The surface that the binder covered was a mostly helical stretch of the target and the strands beside it, with nonpolar side chains lying among arginines and lysines. The target was a bacterial GIY-YIG domain-containing protein, possibly one domain of it, and the binder was a helical minibinder of 91 residues. No measurements were involved; every structure and effect was predicted.

Target sequence: MFCVYILRSKLDKSFYIGFAENLKERLAKHNKGLVLSTKNLRPMELIYAEAYKSKKDALIREKRLKQFAKGFASLKGRLKYSLMLQG

Starting binder sequence: SEEFLRRLIEEMIEFFGEERLRRILEDPAQRIFLVEILREFVEEFRRRVEERGEEPEAVWRKLRKEFKEFMEFLREGLEEEEAEEEAAAGQ

The two are predicted to dock like this:
């Protein structure tokens, strides 16, 4: 089984989209600070997961969800940047 | 703030159409992101009007522009997904 999952940072509310064949092992790496992209955003909370029999289907799904996460992150950055400049 | 949220929802319906918006809302993962984006806009509107004293319609016009850019980004991704689904079904 191939898992696609969403984590939410309790620190800054950002999203992380990941792929794992062993979700428990992957989550442990995130929480131990062994994943560079989430190291400084811990604790990371698992908020959604789904499993696929096909690795190809899982990777396609991960790519789609990453587009949403990228859009969200970009929006938050623009809103926060605008607020900082205006005061 | 209820009026601001209603206006955002109306913009989504006009931009995507009811069918495409329904597809987003029926997908649990995509719904998570959409809900959080709406929450961010509602909170930003509240902060600008209530904390900074900005005029509500002026804030609406500024945030509407940012929201339309976000919706354009989503539409591009959804169109790519639809094309890939059609290609997979044809195989």
């Amino acid at each position: 089984m191939f898992c696609v999952y969403i984590l939410r940072s309790k620190l800054d509310k950002s999203f992380y989209i990941g792929f794992a064949e062993n979700l428990k092992e992957r989550l442990a790496k995130h929480n131990k600070g062994l994943v560079l992209s989430t190291k400084n955003l811990r604790p990371m909370e698992l908020i959604y997961a789904e499993a696929y029999k096909s690795k190809k289907d899982a990777l396609i799904r991960e790519k789609r969800l990453k587009q949403f996460a990228k859009g969200f992150a970009s929006l938050k950055g623009r809103l926060k940047y605008s607020l900082m400049l205006q005061g | 703030s209820e009026e601001f949220l209603r206006r955002l929802i109306e913009e989504m319906i006009e931009f995507f159409g009811e069918e495409r918006l329904r597809r987003i809302l029926e997908d649990p993962a995509q719904r998570i992101f959409l809900v959080e984006i709406l929450r961010e806009f509602v909170e930003e509107f509240r902060r600008r009007v209530e904390e900074r004293g900005e005029e509500p319609e002026a804030v609406w016009r500024k945030l509407r522009k940012e929201f339309k850019e976000f919706m354009e980004f989503l539409r591009e991704g959804l169109e790519e997904e639809e094309a890939e689904e059609e290609a997979a079904a044809g195989q």

Each candidate carried substitutions in the binder and was compared with the baseline, the best design up to that point. Because substitutions came in groups, the explanations for individual positions are inferences.

The first candidate had leucine in place of Phe41 and aspartate in place of Glu66, and was expected to bind about as well as the baseline. Leucine lay against target Leu79 rather than Leu75, while aspartate reached Leu75 and preserved the salt bridge to target Arg78. These conservative substitutions apparently just redistributed contacts, and neither was kept.

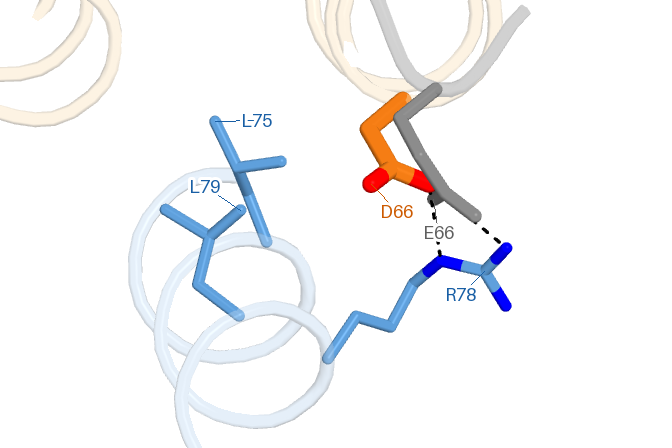
Aspartate (orange) in place of Glu66 (gray), with target Leu75, Arg78 and Leu79 (blue). The close-ups each come from a single predicted structure, whose polar contacts are dashed; a bond that most other predictions lack is treated as absent in the text.

Valine in place of Ile37, arginine in place of Glu44 and asparagine in place of Arg47 lowered predicted affinity. Valine still met target Phe72 and Leu75, arginine added target Leu79 to the existing Leu83 contact, and position 47 had no consistent partner either way. The contacts offered no clear explanation.

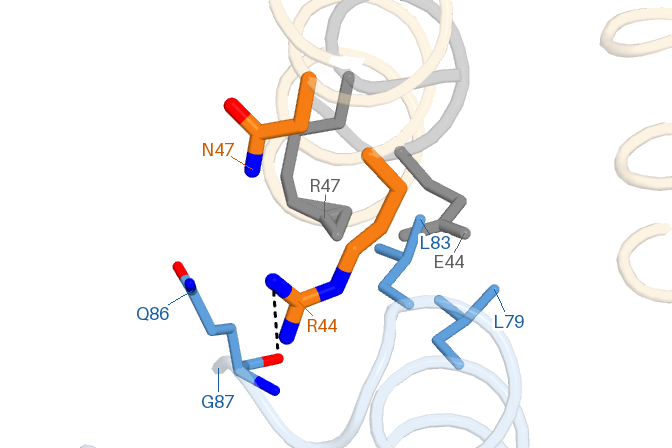
Arginine in place of Glu44 and asparagine in place of Arg47, with target Leu79, Leu83 and Gln86.

The candidate with glutamine in place of Asp27 and valine in place of Arg47 was predicted to bind less strongly. Position 47 again held no lasting contact. The likelier cost was in the binder's loop, where neutral glutamine gave up the aspartate's salt bridge to target Arg61.

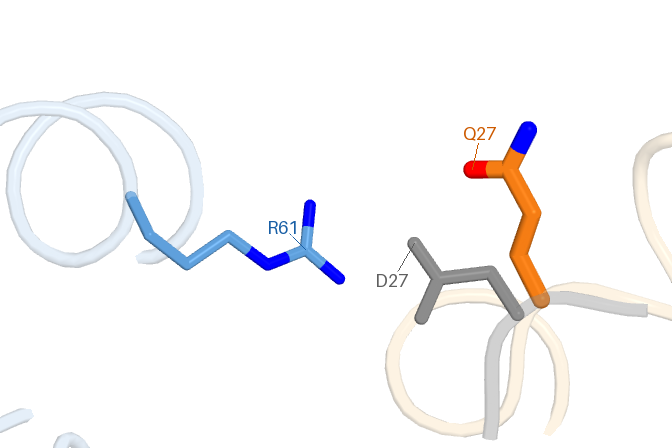
Glutamine in place of Asp27, with target Arg61.

With aspartate in place of Phe41 and arginine in place of Glu81, the binder was expected to bind far less tightly, and it could not be placed reliably on the target. Plausibly, a charge was unwelcome where phenylalanine had covered target Leu75, and the new arginine repelled target Arg64, the glutamate's former neighbour.

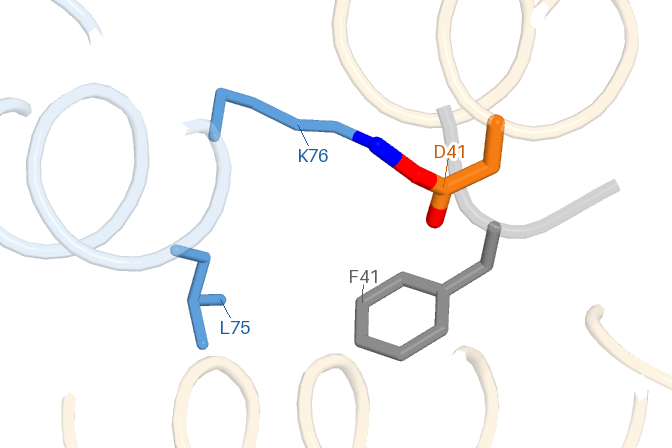
Aspartate in place of Phe41, with target Leu75 and Lys76.

Alanine in place of Glu36 and leucine in place of Glu81 raised predicted affinity, making this candidate the baseline. Alanine, in the binder's third helix, lost a salt bridge to target Arg8 but stayed against target Phe15 and Phe72. Leucine, in the fourth helix, kept target Arg64 and added Lys63. Removing a charge beside aromatic rings may have outweighed the salt bridge, and leucine could rest on the nonpolar stems of the basic side chains.

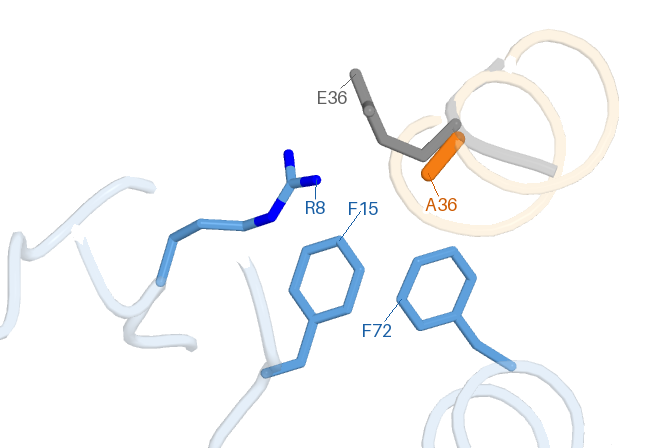
Alanine in place of Glu36, with target Arg8, Phe15 and Phe72.

The candidate with leucine in place of Glu66 and isoleucine in place of Leu78 was computed to bind less strongly. Position 66 traded its salt bridge with target Arg78 for contact with target Leu79, while isoleucine kept target Phe68 but lost Arg64. The new nonpolar contact seemingly did not repay those losses.

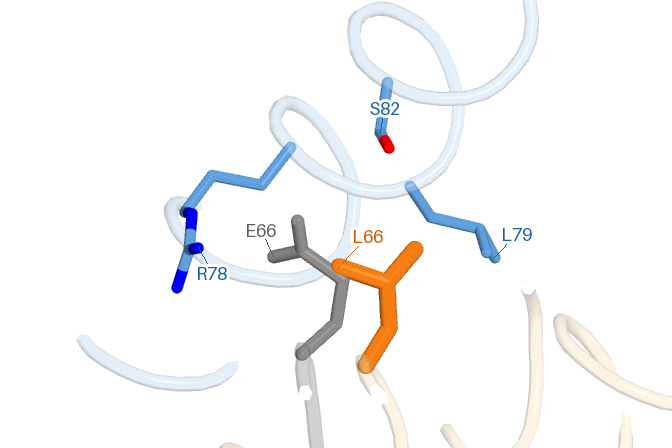
Leucine in place of Glu66, with target Arg78, Leu79 and Ser82.

Glutamate in place of both Ala29 and Ile32 was expected to loosen binding greatly, and no dependable complex emerged. Alanine had nestled against target Tyr48 and Leu65, and isoleucine against target Phe15, Ile47 and Tyr48. Burying carboxylates there would presumably have stripped them of water with little compensation.

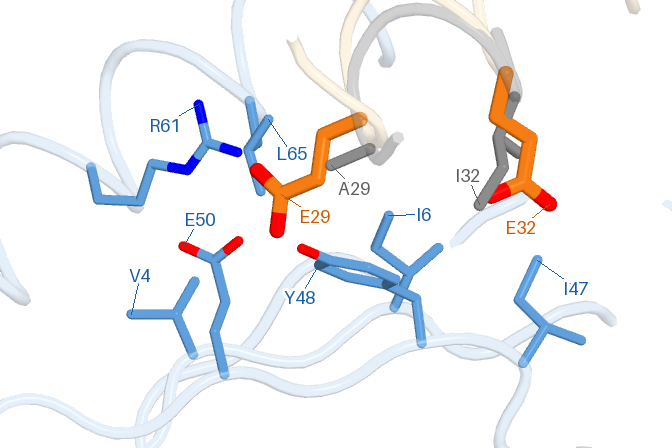
Glutamate in place of Ala29 and Ile32, laid onto the earlier design's pose, with target Ile47, Tyr48 and Leu65.

Relative to the baseline, histidine in place of Phe33 and arginine in place of Glu69 reduced predicted affinity. Phenylalanine had sat among target Ile6, Phe15, Ile17, Phe68 and Ala69, and the smaller, more polar histidine no longer reached Ile17. At position 69, a salt bridge to target Arg78 became an encounter between positive charges. Either change could have been responsible.

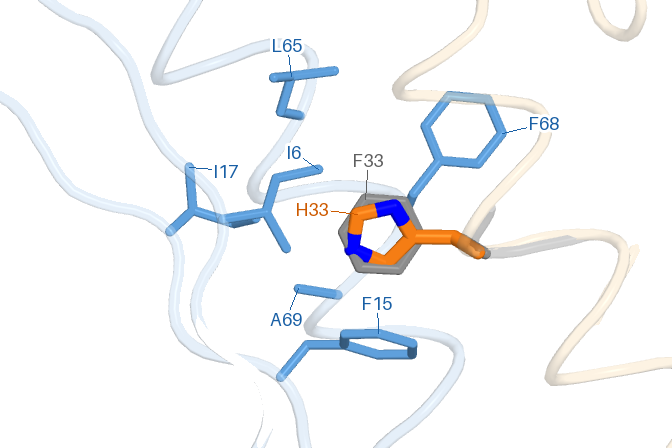
Histidine in place of Phe33, with target Ile6, Phe15, Ile17 and Phe68.

The candidate with serine in place of Phe41, arginine in place of Lys62 and leucine in place of Phe73 was predicted to bind more strongly, and became the baseline. Whereas lysine had only grazed target Gln86, arginine formed a hydrogen bond to target Ser82. Serine merely brushed target Leu75 and Leu79, and leucine kept target Lys70 while losing Gln67 and Gly71. The new hydrogen bond may have helped, as may repacking that brought binder Phe70 onto target Leu75.

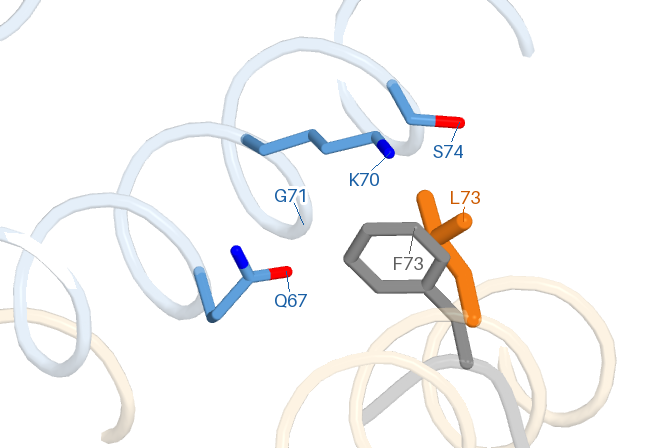
Leucine in place of Phe73, with target Gln67, Lys70 and Gly71.

With valine in place of Ala36, histidine in place of Arg48 and tyrosine in place of Leu78, the binder was expected to bind much less tightly. Valine kept alanine's aromatic neighbours, but histidine lost the hydrogen bond from position 48 to target Ser82. Tyrosine, perhaps too bulky, lost leucine's hold on target Arg64 and Phe68.

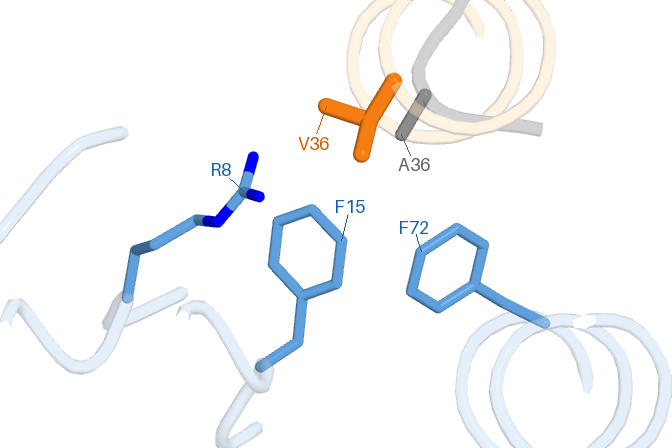
Valine in place of Ala36, with target Arg8, Phe15 and Phe72.

Glutamine in place of Asp27 and lysine in place of Glu40 sharply lowered predicted affinity and left the binder's placement uncertain. The acidic partner of target Arg61 was again missing. Glutamate had also lain against target Phe72 and Lys76, so lysine may have introduced repulsion from the latter.

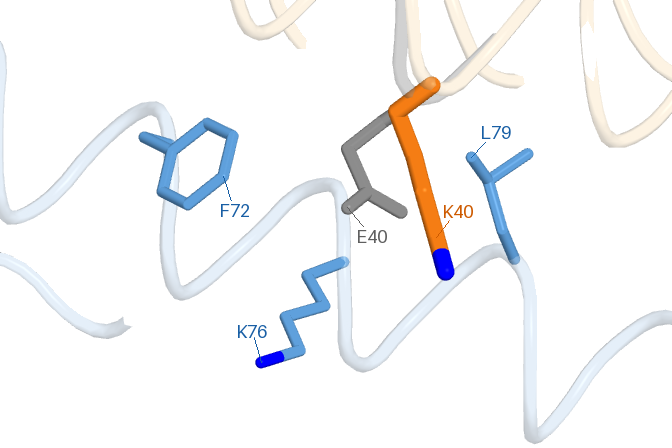
Lysine in place of Glu40, with target Phe72, Lys76 and Leu79.

The candidate with serine in place of Phe33 and methionine in place of Glu85 was computed to bind far less strongly. Position 85 touched target Ile60 before and after. Serine, however, retained only target Phe68 from the cluster around the old ring, probably leaving a nonpolar pocket unfilled.

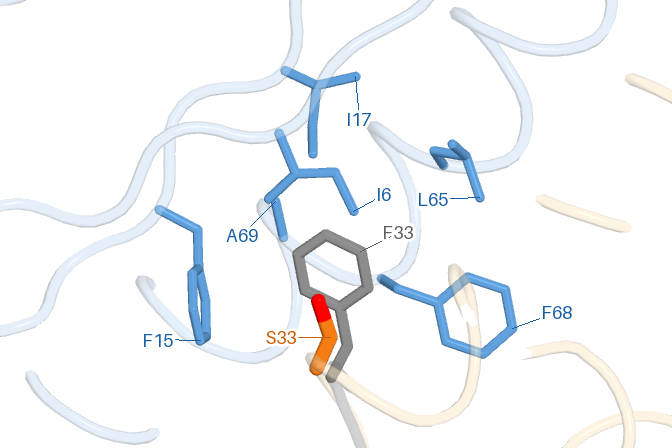
Serine in place of Phe33, with target Ile6, Phe15, Ile17 and Phe68.

Methionine in place of Phe33, valine in place of Arg48 and isoleucine in place of Phe70 were expected to make binding much looser. Methionine missed target Ile17, valine could not form arginine's hydrogen bond to target Ser82, and position 70 shifted from target Gly71 to Arg78 while keeping Leu75. Losses at several sites may have added up.

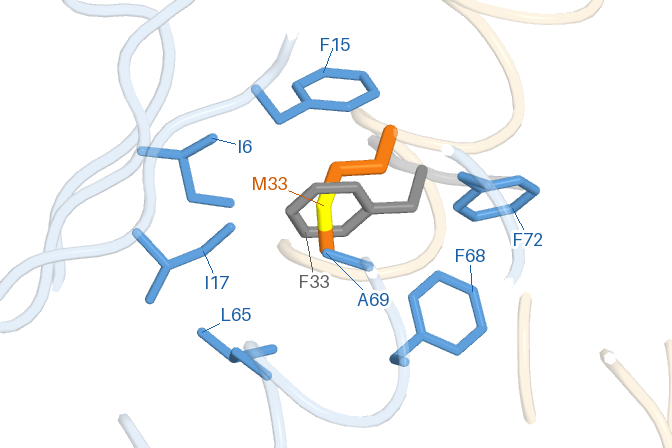
Methionine in place of Phe33, with target Ile6, Phe15, Ile17 and Phe68.

Lysine in place of Ala36 and aspartate in place of Glu82 greatly reduced predicted affinity. Aspartate preserved the salt bridge to target Arg64 and lysine still met target Phe15 and Phe72, so their contacts did not explain the drop. A long, positive side chain may have been costly beside those rings and near target Arg8.

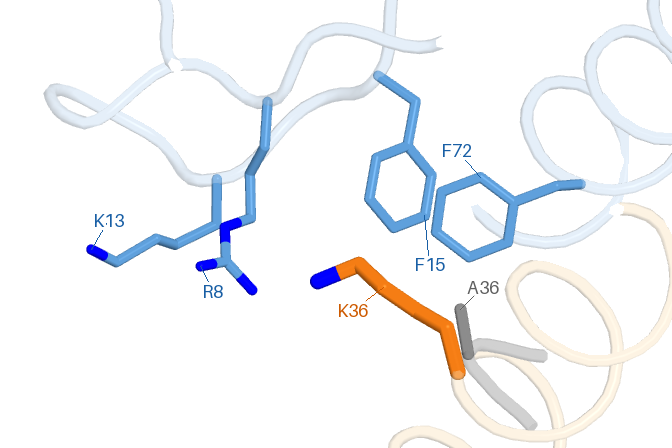
Lysine in place of Ala36, with target Arg8, Lys13, Phe15 and Phe72.

The candidate with leucine in place of Phe33 and arginine in place of Gly77 was predicted to bind far less strongly. Arginine settled against target Gln67, which glycine had scarcely reached. Leucine gained target Phe72 but lost Ile6 and Ile17 on the strands, suggesting that nonpolar character could not replace the ring's shape and reach.

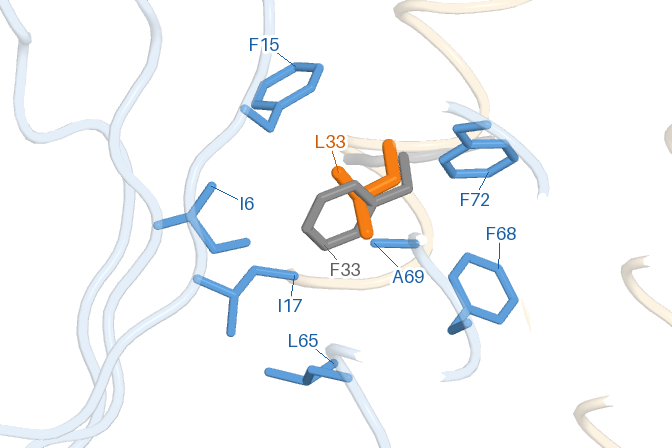
Leucine in place of Phe33, with target Ile6, Ile17, Phe68 and Phe72.

With leucine in place of Ser41 and alanine in place of Glu80, the binder was expected to bind more tightly, and both substitutions entered the baseline. Leucine made a firm contact with target Leu75, which serine had only skimmed. That nonpolar pairing was a plausible source of the gain, although alanine, which like glutamate had no regular target partner, might have steadied its helix.

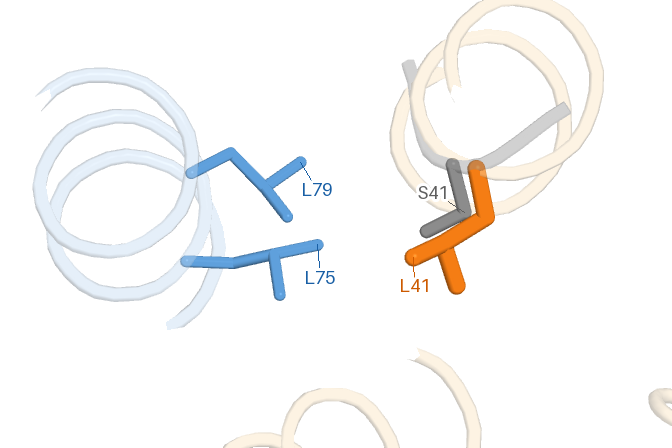
Leucine in place of Ser41, with target Leu75 and Leu79.

Leucine in place of Glu40 and lysine in place of Gly77 lowered predicted affinity. Leucine kept target Phe72 and Lys76 and added Leu75 and Leu79, while lysine met target Gln67. However, binder Ile37 lost target Leu75, and binder Arg48 lost its hydrogen bond to target Ser82. Those losses, or the removal of an acid beside target Lys76, may have outweighed the added packing.

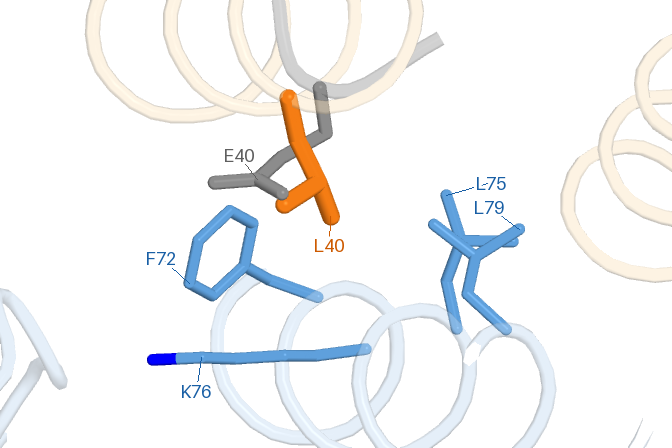
Leucine in place of Glu40, with target Phe72, Leu75, Lys76 and Leu79.

The best design overall therefore carried alanine in place of Glu36 and Glu80, leucine in place of Phe41, Phe73 and Glu81, and arginine in place of Lys62. Its interface was modelled with confidence, and it was predicted to bind far better than the starting binder.

Final binder sequence: SEEFLRRLIEEMIEFFGEERLRRILEDPAQRIFLVAILRELVEEFRRRVEERGEEPEAVWRRLRKEFKEFMELLREGLEALEAEEEAAAGQ

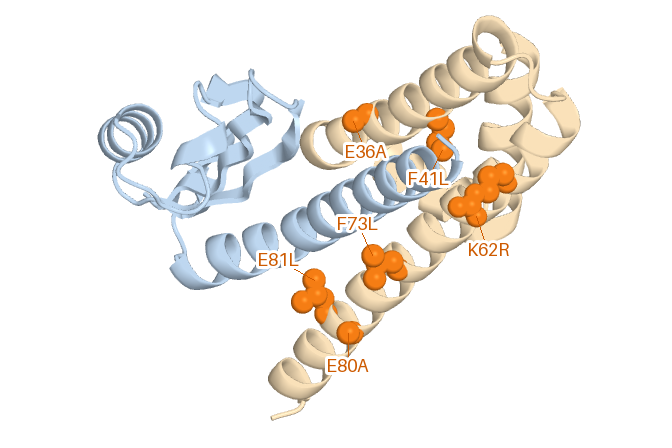
The final complex, with the target pale blue, the binder pale orange and the side chains that differ from the start as orange spheres.

For this target, the predictions favored a nonpolar centre built around binder Phe33, whose ring spanned the target's strands and helical Phe68; every candidate that replaced it fared worse. Around it they favored alanine at binder positions 29 and 36, isoleucine at 32 and 37, and leucine at 78 and 81. Binder position 41 was more permissive, with serine and leucine each appearing in an improved candidate.

At the edges, the predictions favored complementary polar groups: binder Asp27 with target Arg61, binder Glu40 near target Lys76, acids at binder positions 66 and 69 near target Arg78, and binder Arg48 and Arg62 donating hydrogen bonds to target Ser82. They disfavored candidates that put charge on the nonpolar centre, shrank the side chain at binder position 33, or set positive residues against the target's arginines and lysines.